# Substitutions in a nanobody against a RelE/ParE family toxin

The target is a type II toxin-antitoxin system RelE/ParE family toxin from Isosphaeraceae.

Target sequence: MKYRVVVTARARADAVEAFRWMFERSPDAAARWYVGLEKAIAALAETPMRHPVAEEESEHLGIPLRQMLYGRRRGVHRILFSIEHDVVTLHFIRHGAQGPIEH

Starting nanobody, numbered sequentially: DVQLVESGGGSVQAGGSLRLSCAASGRTSDILVMAWFRQAPGKEREFVVAILLEDGTTSYADSVKGRFTISVDNAKDTVYLQMNSLKPEDTAVYYCAALRFSLGVSGKARYWGLGTQVTVSS

The predicted pose of the binder on its target:
Amino acid sequence: MKYRVVVTARARADAVEAFRWMFERSPDAAARWYVGLEKAIAALAETPMRHPVAEEESEHLGIPLRQMLYGRRRGVHRILFSIEHDVVTLHFIRHGAQGPIEH
Amino acid sequence: DVQLVESGGGSVQAGGSLRLSCAASGRTSDILVMAWFRQAPGKEREFVVAILLEDGTTSYADSVKGRFTISVDNAKDTVYLQMNSLKPEDTAVYYCAALRFSLGVSGKARYWGLGTQVTVSS
């Protein structure tokens, strides 16, 4: 079964913010990071349920969120999404060491 | 989708100047970055300069710093490349490129123009 992937305004802003930070250091690295992110998010159309529940965030926000890790080492981001019927909704894209969601 | 059309290329003597333009049309509202690349015969395409449209942040290749300046119009549909103090090594086809925000949106993320020739003679 193939899911439709939807990106919230917040997740879109998160992606742009992360991209801008990397762009200031290296536009080439930022572009590659973004292309890889696009592919990782597109892959959520296939078996999104295999990704673990983000328990702390799910309890805090009162909705069942799952997480996907994207990147390596210091560049790891957590992509937080929910699944309803055949729709995957991306809610947040956060750097791996970020604290509780406040925005 | 997005179309990119370059203009302003031509021939100039070393030390001269040229100004390239790149007009974006189509679904341009989500363009995140506009950039210039160049390719000399027999070489790989190389990065020249990019601008992040949100806040105007720029990044230049070392080989062009101080000689080339990127700018964008108020509508953020057209970018310019002012090329001063041109050298024969700058001879290449110059390509405009755009990166569009594509997460969860149909269409391609990356777009390229057809290029414009710049020839710098000694």

All structures and binding changes here are computational predictions, not laboratory measurements.

## Mutant 1: L32Y

What does tyrosine do in place of leucine in the nanobody's CDR1?

Result: L32Y ranks better and becomes the parent. Leucine rests against target V16 and F19. Tyrosine keeps the F19 contact and hydrogen-bonds to target R20, suggesting that a ring with a polar tip suits this edge of a hydrophobic patch.

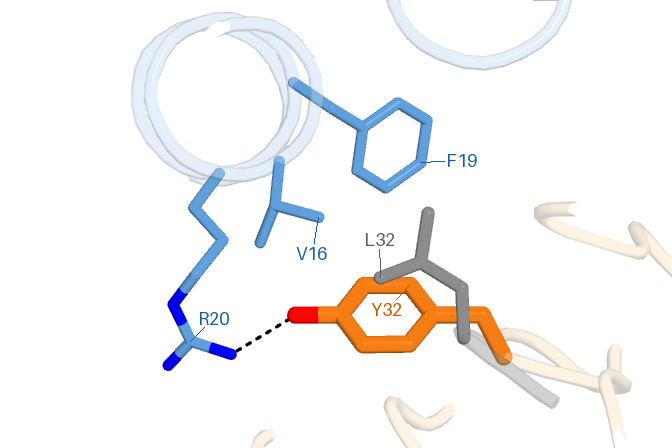
L32Y with target V16, F19 and R20, showing the old side chain in gray, the new in orange and target residues in blue. Throughout, dashed lines are the polar contacts of just the one model drawn; the text follows the consensus of the predictions, so the two can differ.

## Mutant 2: F101W

How does a larger aromatic residue fare in CDR3?

Result: Predicted affinity is far lower with F101W. Tryptophan reaches target A15 but loses phenylalanine's contact with F19 and backbone hydrogen bond to R12. The extra bulk may shift the loop.

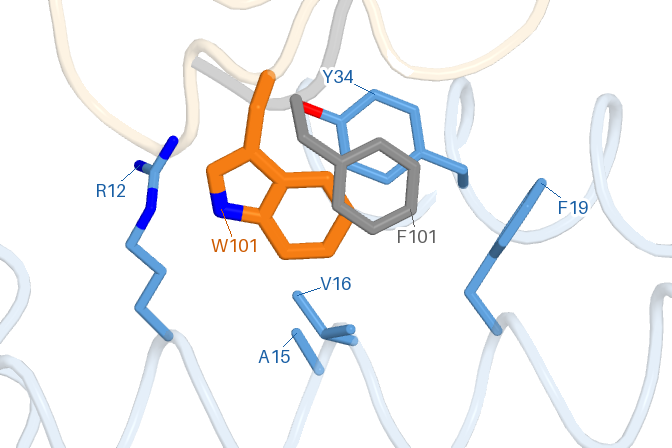
F101W with target R12, A15, V16, F19 and Y34.

## Mutant 3: S102G+R110G

What happens when two CDR3 residues become glycine?

Result: The pair ranks worse. G102 preserves the backbone hydrogen bond to target Y34, but G110 gives up arginine's salt bridge to target D28 and contact with V35. Those losses or a floppier loop could be responsible.

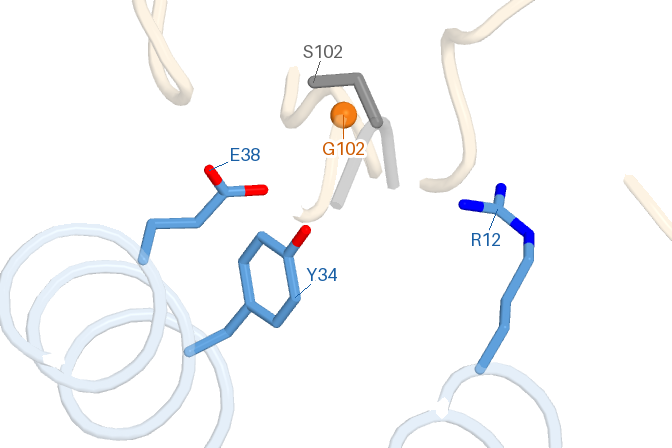
S102G with target R12, Y34 and E38.

## Mutant 4: D55E

Does the length of an acidic CDR2 side chain matter?

Result: D55E ranks about the same, and the parent keeps D55. Both acids form a salt bridge with target R20, so either length appears to serve.

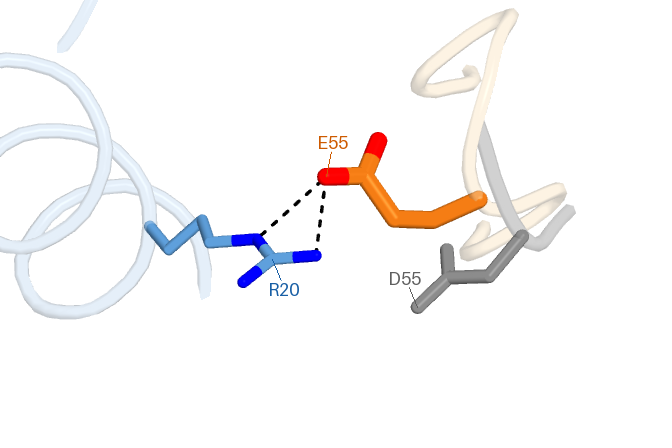
D55E beside target R20.

## Mutant 5: L52N+G104A

What about asparagine in CDR2 together with alanine in CDR3?

Result: This mutant is expected to be a much weaker binder. In the parent, L52 lies against target F23 and G104 has no consistent contact. The mutant cannot be placed reliably, leaving the cause open, though polar asparagine may be a poor partner for that ring.

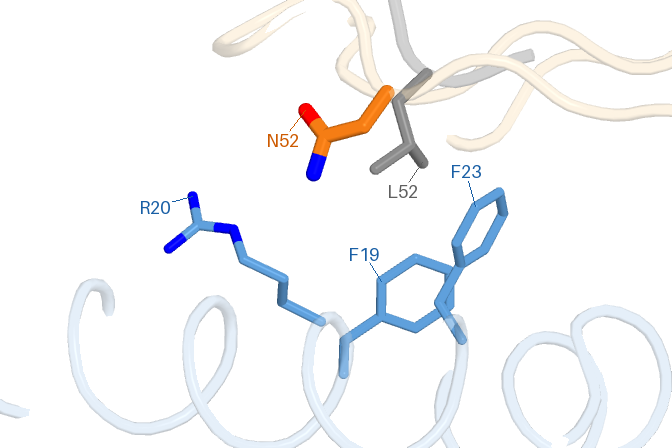
L52N with target F19, R20 and F23.

## Mutant 6: A50V

How does valine compare with alanine in CDR2?

Result: A50V ranks far worse. Alanine's methyl group meets target F23, while valine yields no trustworthy binding arrangement. There is probably too little room for a branched side chain.

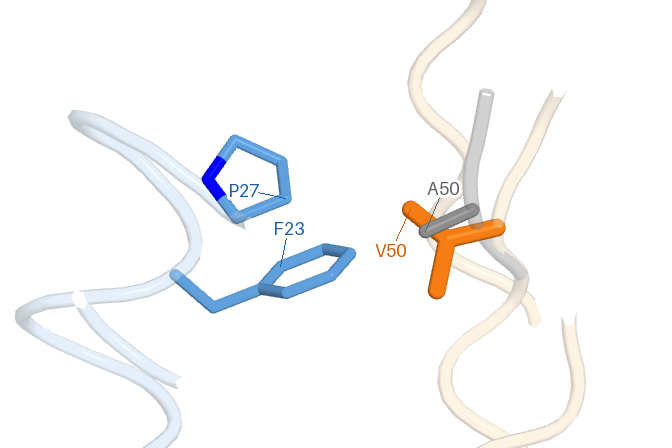
A50V with target F23 and P27.

## Mutant 7: S102F

What follows when a CDR3 serine becomes phenylalanine?

Result: S102F has much lower predicted affinity. Its backbone still bonds to target Y34, but nanobody L103 and A109 lose their contacts with target E38. The ring may unsettle the surrounding loop.

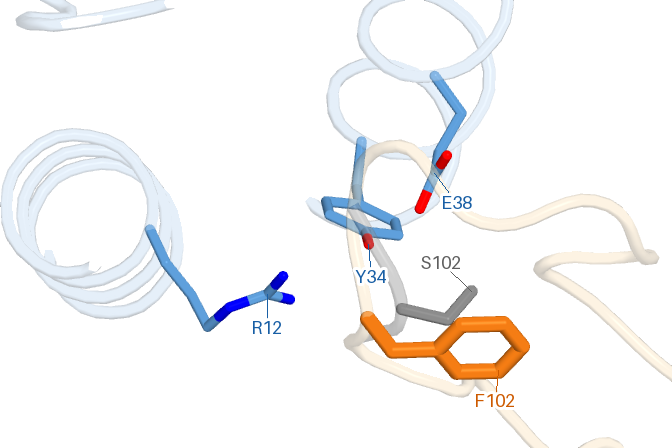
S102F with target R12, Y34 and E38.

## Mutant 8: F101I

What if a branched aliphatic side chain replaces the ring at nanobody position 101?

Result: F101I is expected to be a stronger binder and becomes the parent. Isoleucine retains the backbone bond to target R12 and the packing against V16, F19 and Y34. Nanobody L103 now also reaches target A11 and L37, so a smaller neighbor may let it settle deeper.

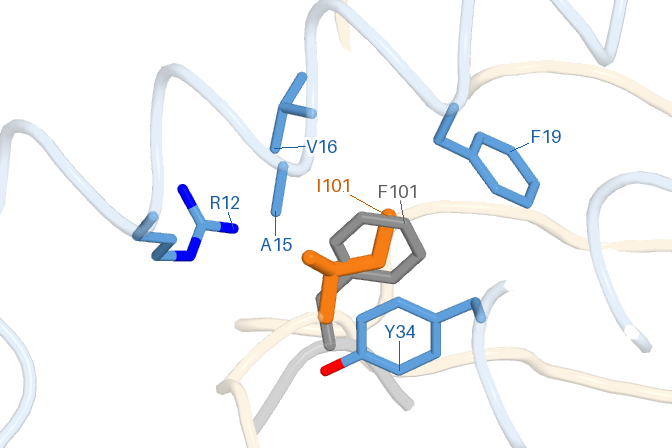
F101I with target R12, A15, V16, F19 and Y34.

## Mutant 9: I101V

What does trimming that side chain by one carbon do?

Result: I101V ranks far worse. Valine still touches target R12 and Y34 but loses V16, F19 and the backbone bond to R12. It seems too short to span the patch.

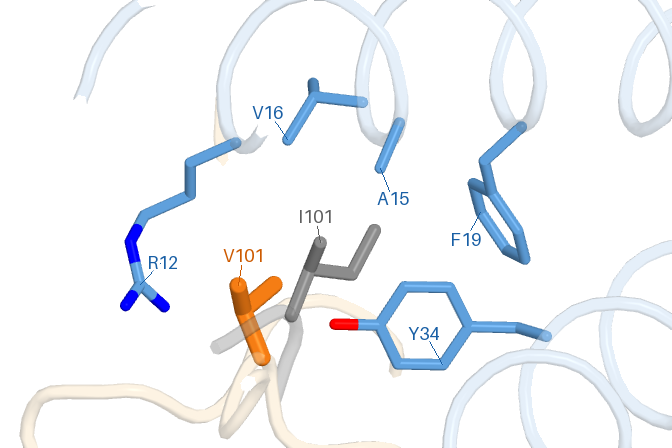
I101V with target R12, A15, V16, F19 and Y34.

## Mutant 10: L99P+L103E

How do proline and glutamate compare with two CDR3 leucines?

Result: Predicted affinity is far lower. The parent's L99 contacts target F19 and Y34, while its L103 nestles among target V7, A11, A15, Y34, L37, I41 and I93. No dependable complex emerges for the mutant. Burying a charge is probably costly, and proline may also distort the backbone.

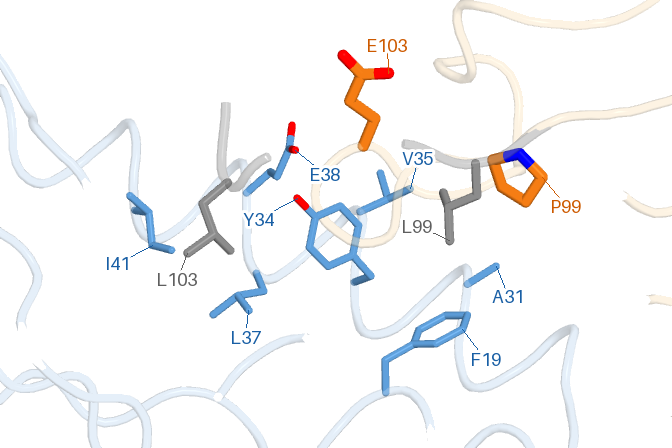
L99P+L103E overlaid on the earlier design's pose, with target F19, Y34, L37, E38 and I41.

## Mutant 11: I101M+S102N

What comes of placing methionine and asparagine side by side in CDR3?

Result: Predicted affinity is essentially unchanged, so the parent stays. Methionine covers target V16, F19 and Y34 as isoleucine does, but without the backbone bond to R12. Asparagine adds a hydrogen bond to target R12, while nanobody L103 loses some packing. Gains and losses may cancel.

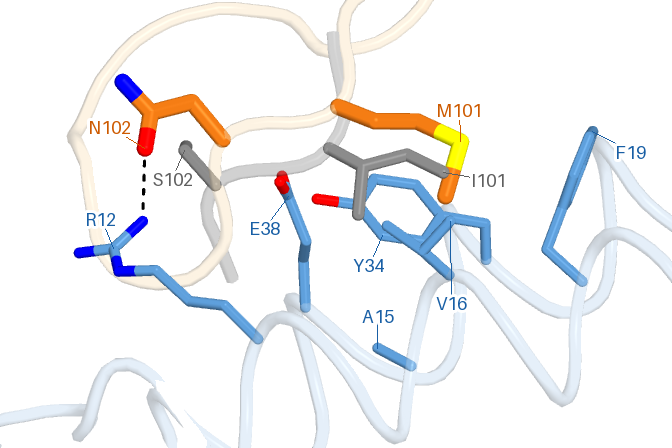
I101M+S102N with target R12, V16, F19 and Y34.

## Mutant 12: R110G

What does glycine at CDR3 position 110 do on its own?

Result: R110G ranks far worse. In this parent, arginine only grazes target D28, A31, R32 and V35, and glycine makes no lasting contact. Nanobody I101 and L103 also lose contacts, hinting that the added flexibility affects the whole loop.

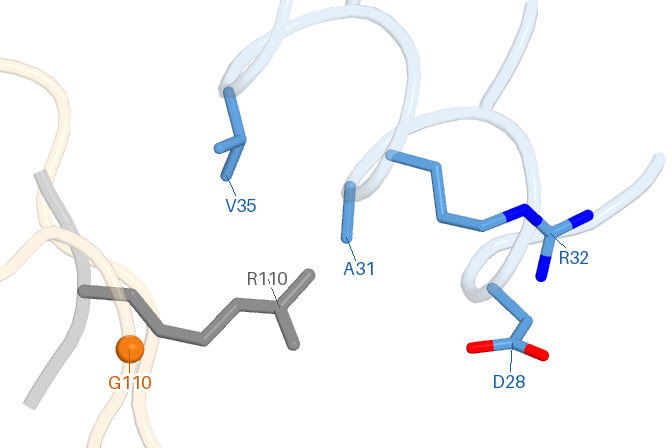
R110G with target D28, A31, R32 and V35.

## Mutant 13: A50I+L52I

How does CDR2 respond to a pair of isoleucines?

Result: A much weaker binder is expected. The parent's A50 and L52 both touch target F23, with L52 also against target R20, but the mutant's placement is uncertain. Crowding at position 50 would agree with A50V, although L52I may contribute.

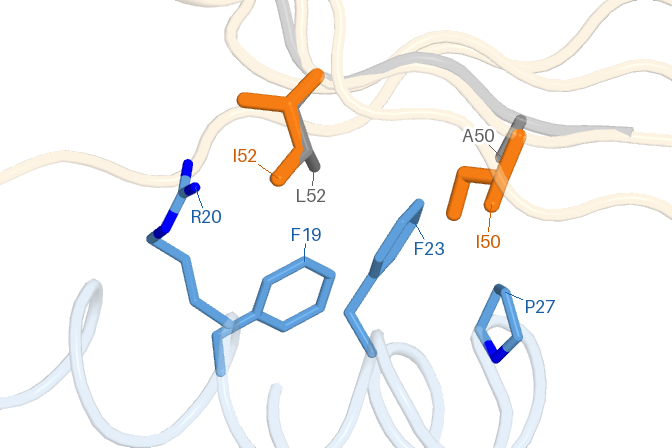
A50I+L52I overlaid on the earlier design's pose, with target F19, R20, F23 and P27.

## Mutant 14: V33A+R110E

What happens when a smaller CDR1 residue accompanies a charge reversal in CDR3?

Result: Predicted affinity is higher, and both substitutions join the parent. Alanine gives up valine's contact with target F19. Glutamate replaces arginine's glancing contacts with a salt bridge to target R32 and packing against V35. That charge pairing is a plausible benefit, but neither substitution is tested alone.

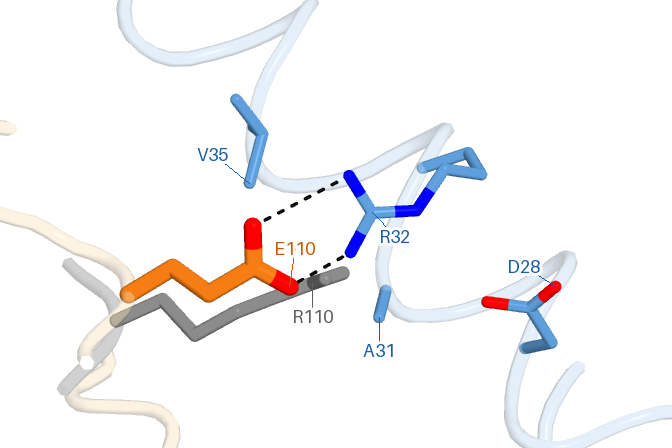
R110E with target D28, A31, R32 and V35.

## Mutant 15: S102V

How does valine fare at CDR3 position 102?

Result: S102V ranks worse. The backbone bond to target Y34 survives, but nanobody L103 loses target A11 and I93, along with its backbone bond to E38. Branching close to the backbone may nudge this leucine out of place.

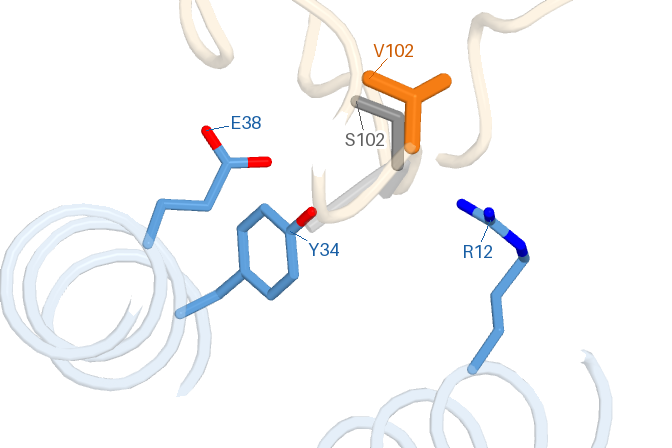
S102V with target R12, Y34 and E38.

## Mutant 16: S102R+E110I

What do arginine and isoleucine do together in CDR3?

Result: The combination has far lower predicted affinity. Isoleucine keeps the contact with target V35 but cannot form the salt bridge to R32. Arginine retains the backbone bond to target Y34, while nanobody L103 again loses target A11 and I93. Either substitution could be responsible.

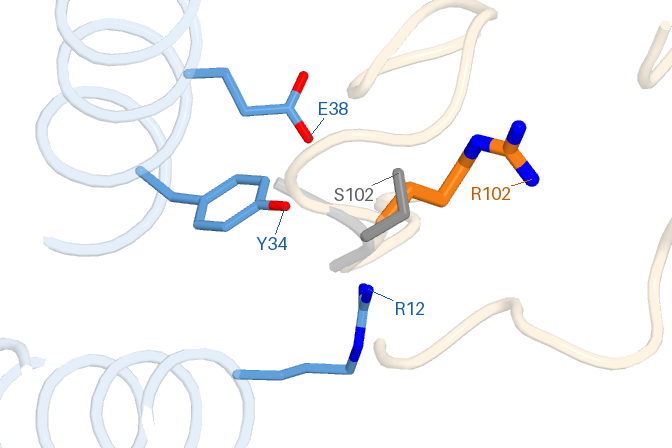
S102R with target R12, Y34 and E38.

## Mutant 17: L52W

What if tryptophan takes the place of leucine in CDR2?

Result: L52W is expected to bind much more weakly. Leucine fits against target R20 and F23. Tryptophan may be too bulky, but without a reliable modelled complex, contacts cannot confirm this.

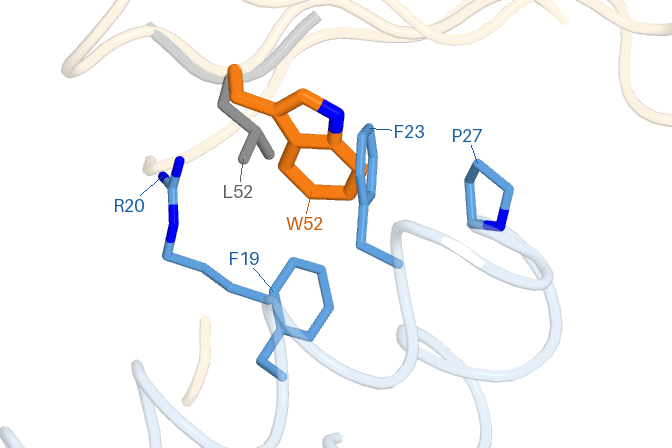
L52W overlaid on the earlier design's pose, with target F19, R20, F23 and P27.

## Mutant 18: Y32L

What does restoring the original CDR1 leucine do in this parent?

Result: Y32L ranks far worse. Leucine still contacts target V16 and F19 but loses the hydrogen bond to R20. As in mutant 1, tyrosine's polar tip appears to matter.

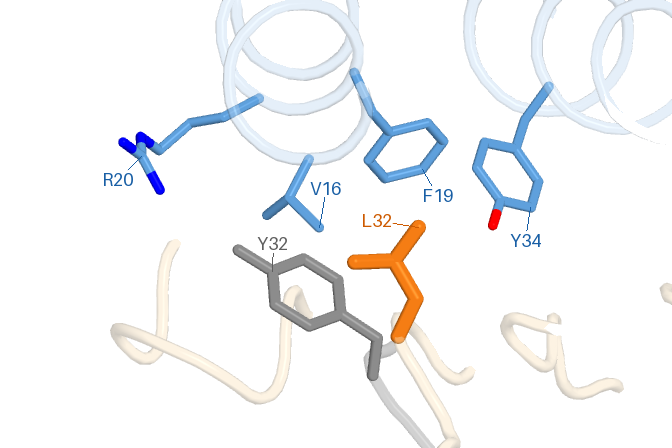
Y32L with target V16, F19, R20 and Y34.

## Mutant 19: E110W

How does an aromatic residue compare with glutamate in CDR3?

Result: With E110W, predicted affinity is far lower. Glutamate pairs with target R32 and touches V35, whereas the mutant has no convincing placement. Lost charge and added bulk are both possible causes.

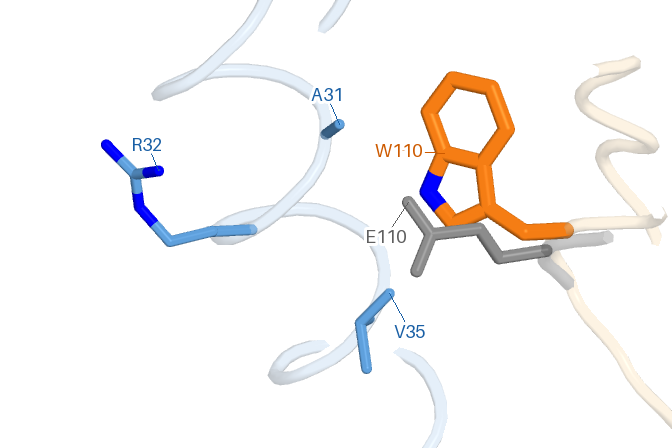
E110W with target A31, R32 and V35.

## The final design: L32Y+V33A+F101I+R110E

Mutant 14 is the best overall. It ranks far better than the starting nanobody, and its interface is predicted with confidence.

Final sequence: DVQLVESGGGSVQAGGSLRLSCAASGRTSDIYAMAWFRQAPGKEREFVVAILLEDGTTSYADSVKGRFTISVDNAKDTVYLQMNSLKPEDTAVYYCAALRISLGVSGKAEYWGLGTQVTVSS

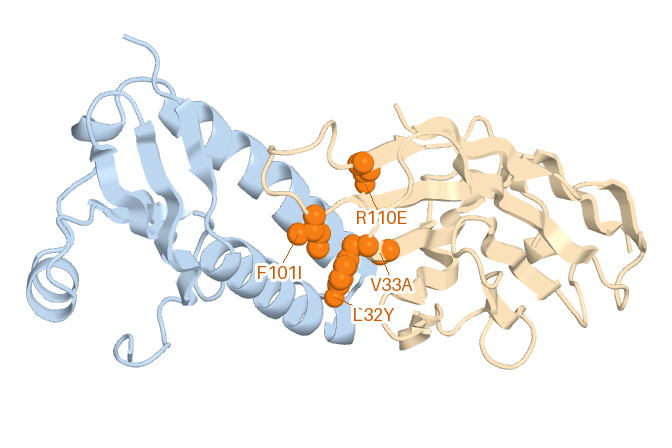
The final complex, with the target in pale blue, the nanobody in pale orange and side chains that differ from the start as orange spheres.

## What this target wants from a binder

The predictions favor aliphatic CDR3 side chains against the target's hydrophobic helical surface. Nanobody L99 and I101 cover target F19 and Y34, while nanobody L103 sits among target A11, L37, I41 and I93. At position 101, isoleucine ranks above phenylalanine, with tryptophan apparently too large and valine too small. The backbone of nanobody residues 102 to 104 hydrogen-bonds to target Y34 and E38. A small polar residue seems preferred at 102: serine, or asparagine alongside M101.

Around this core, the predictions favor polar partners for the target's arginines: nanobody Y32 and an acid at 55 for target R20, and nanobody E110, introduced together with A33, for target R32. Against target F23, they favor keeping the nanobody's small A50 and hydrophobic L52.

The substitutions they discourage are added bulk at nanobody position 50, tryptophan at 52, valine or phenylalanine at 102, and glycine or tryptophan at 110. Proline at 99 and a charge at 103 also look risky, though they are tested only together.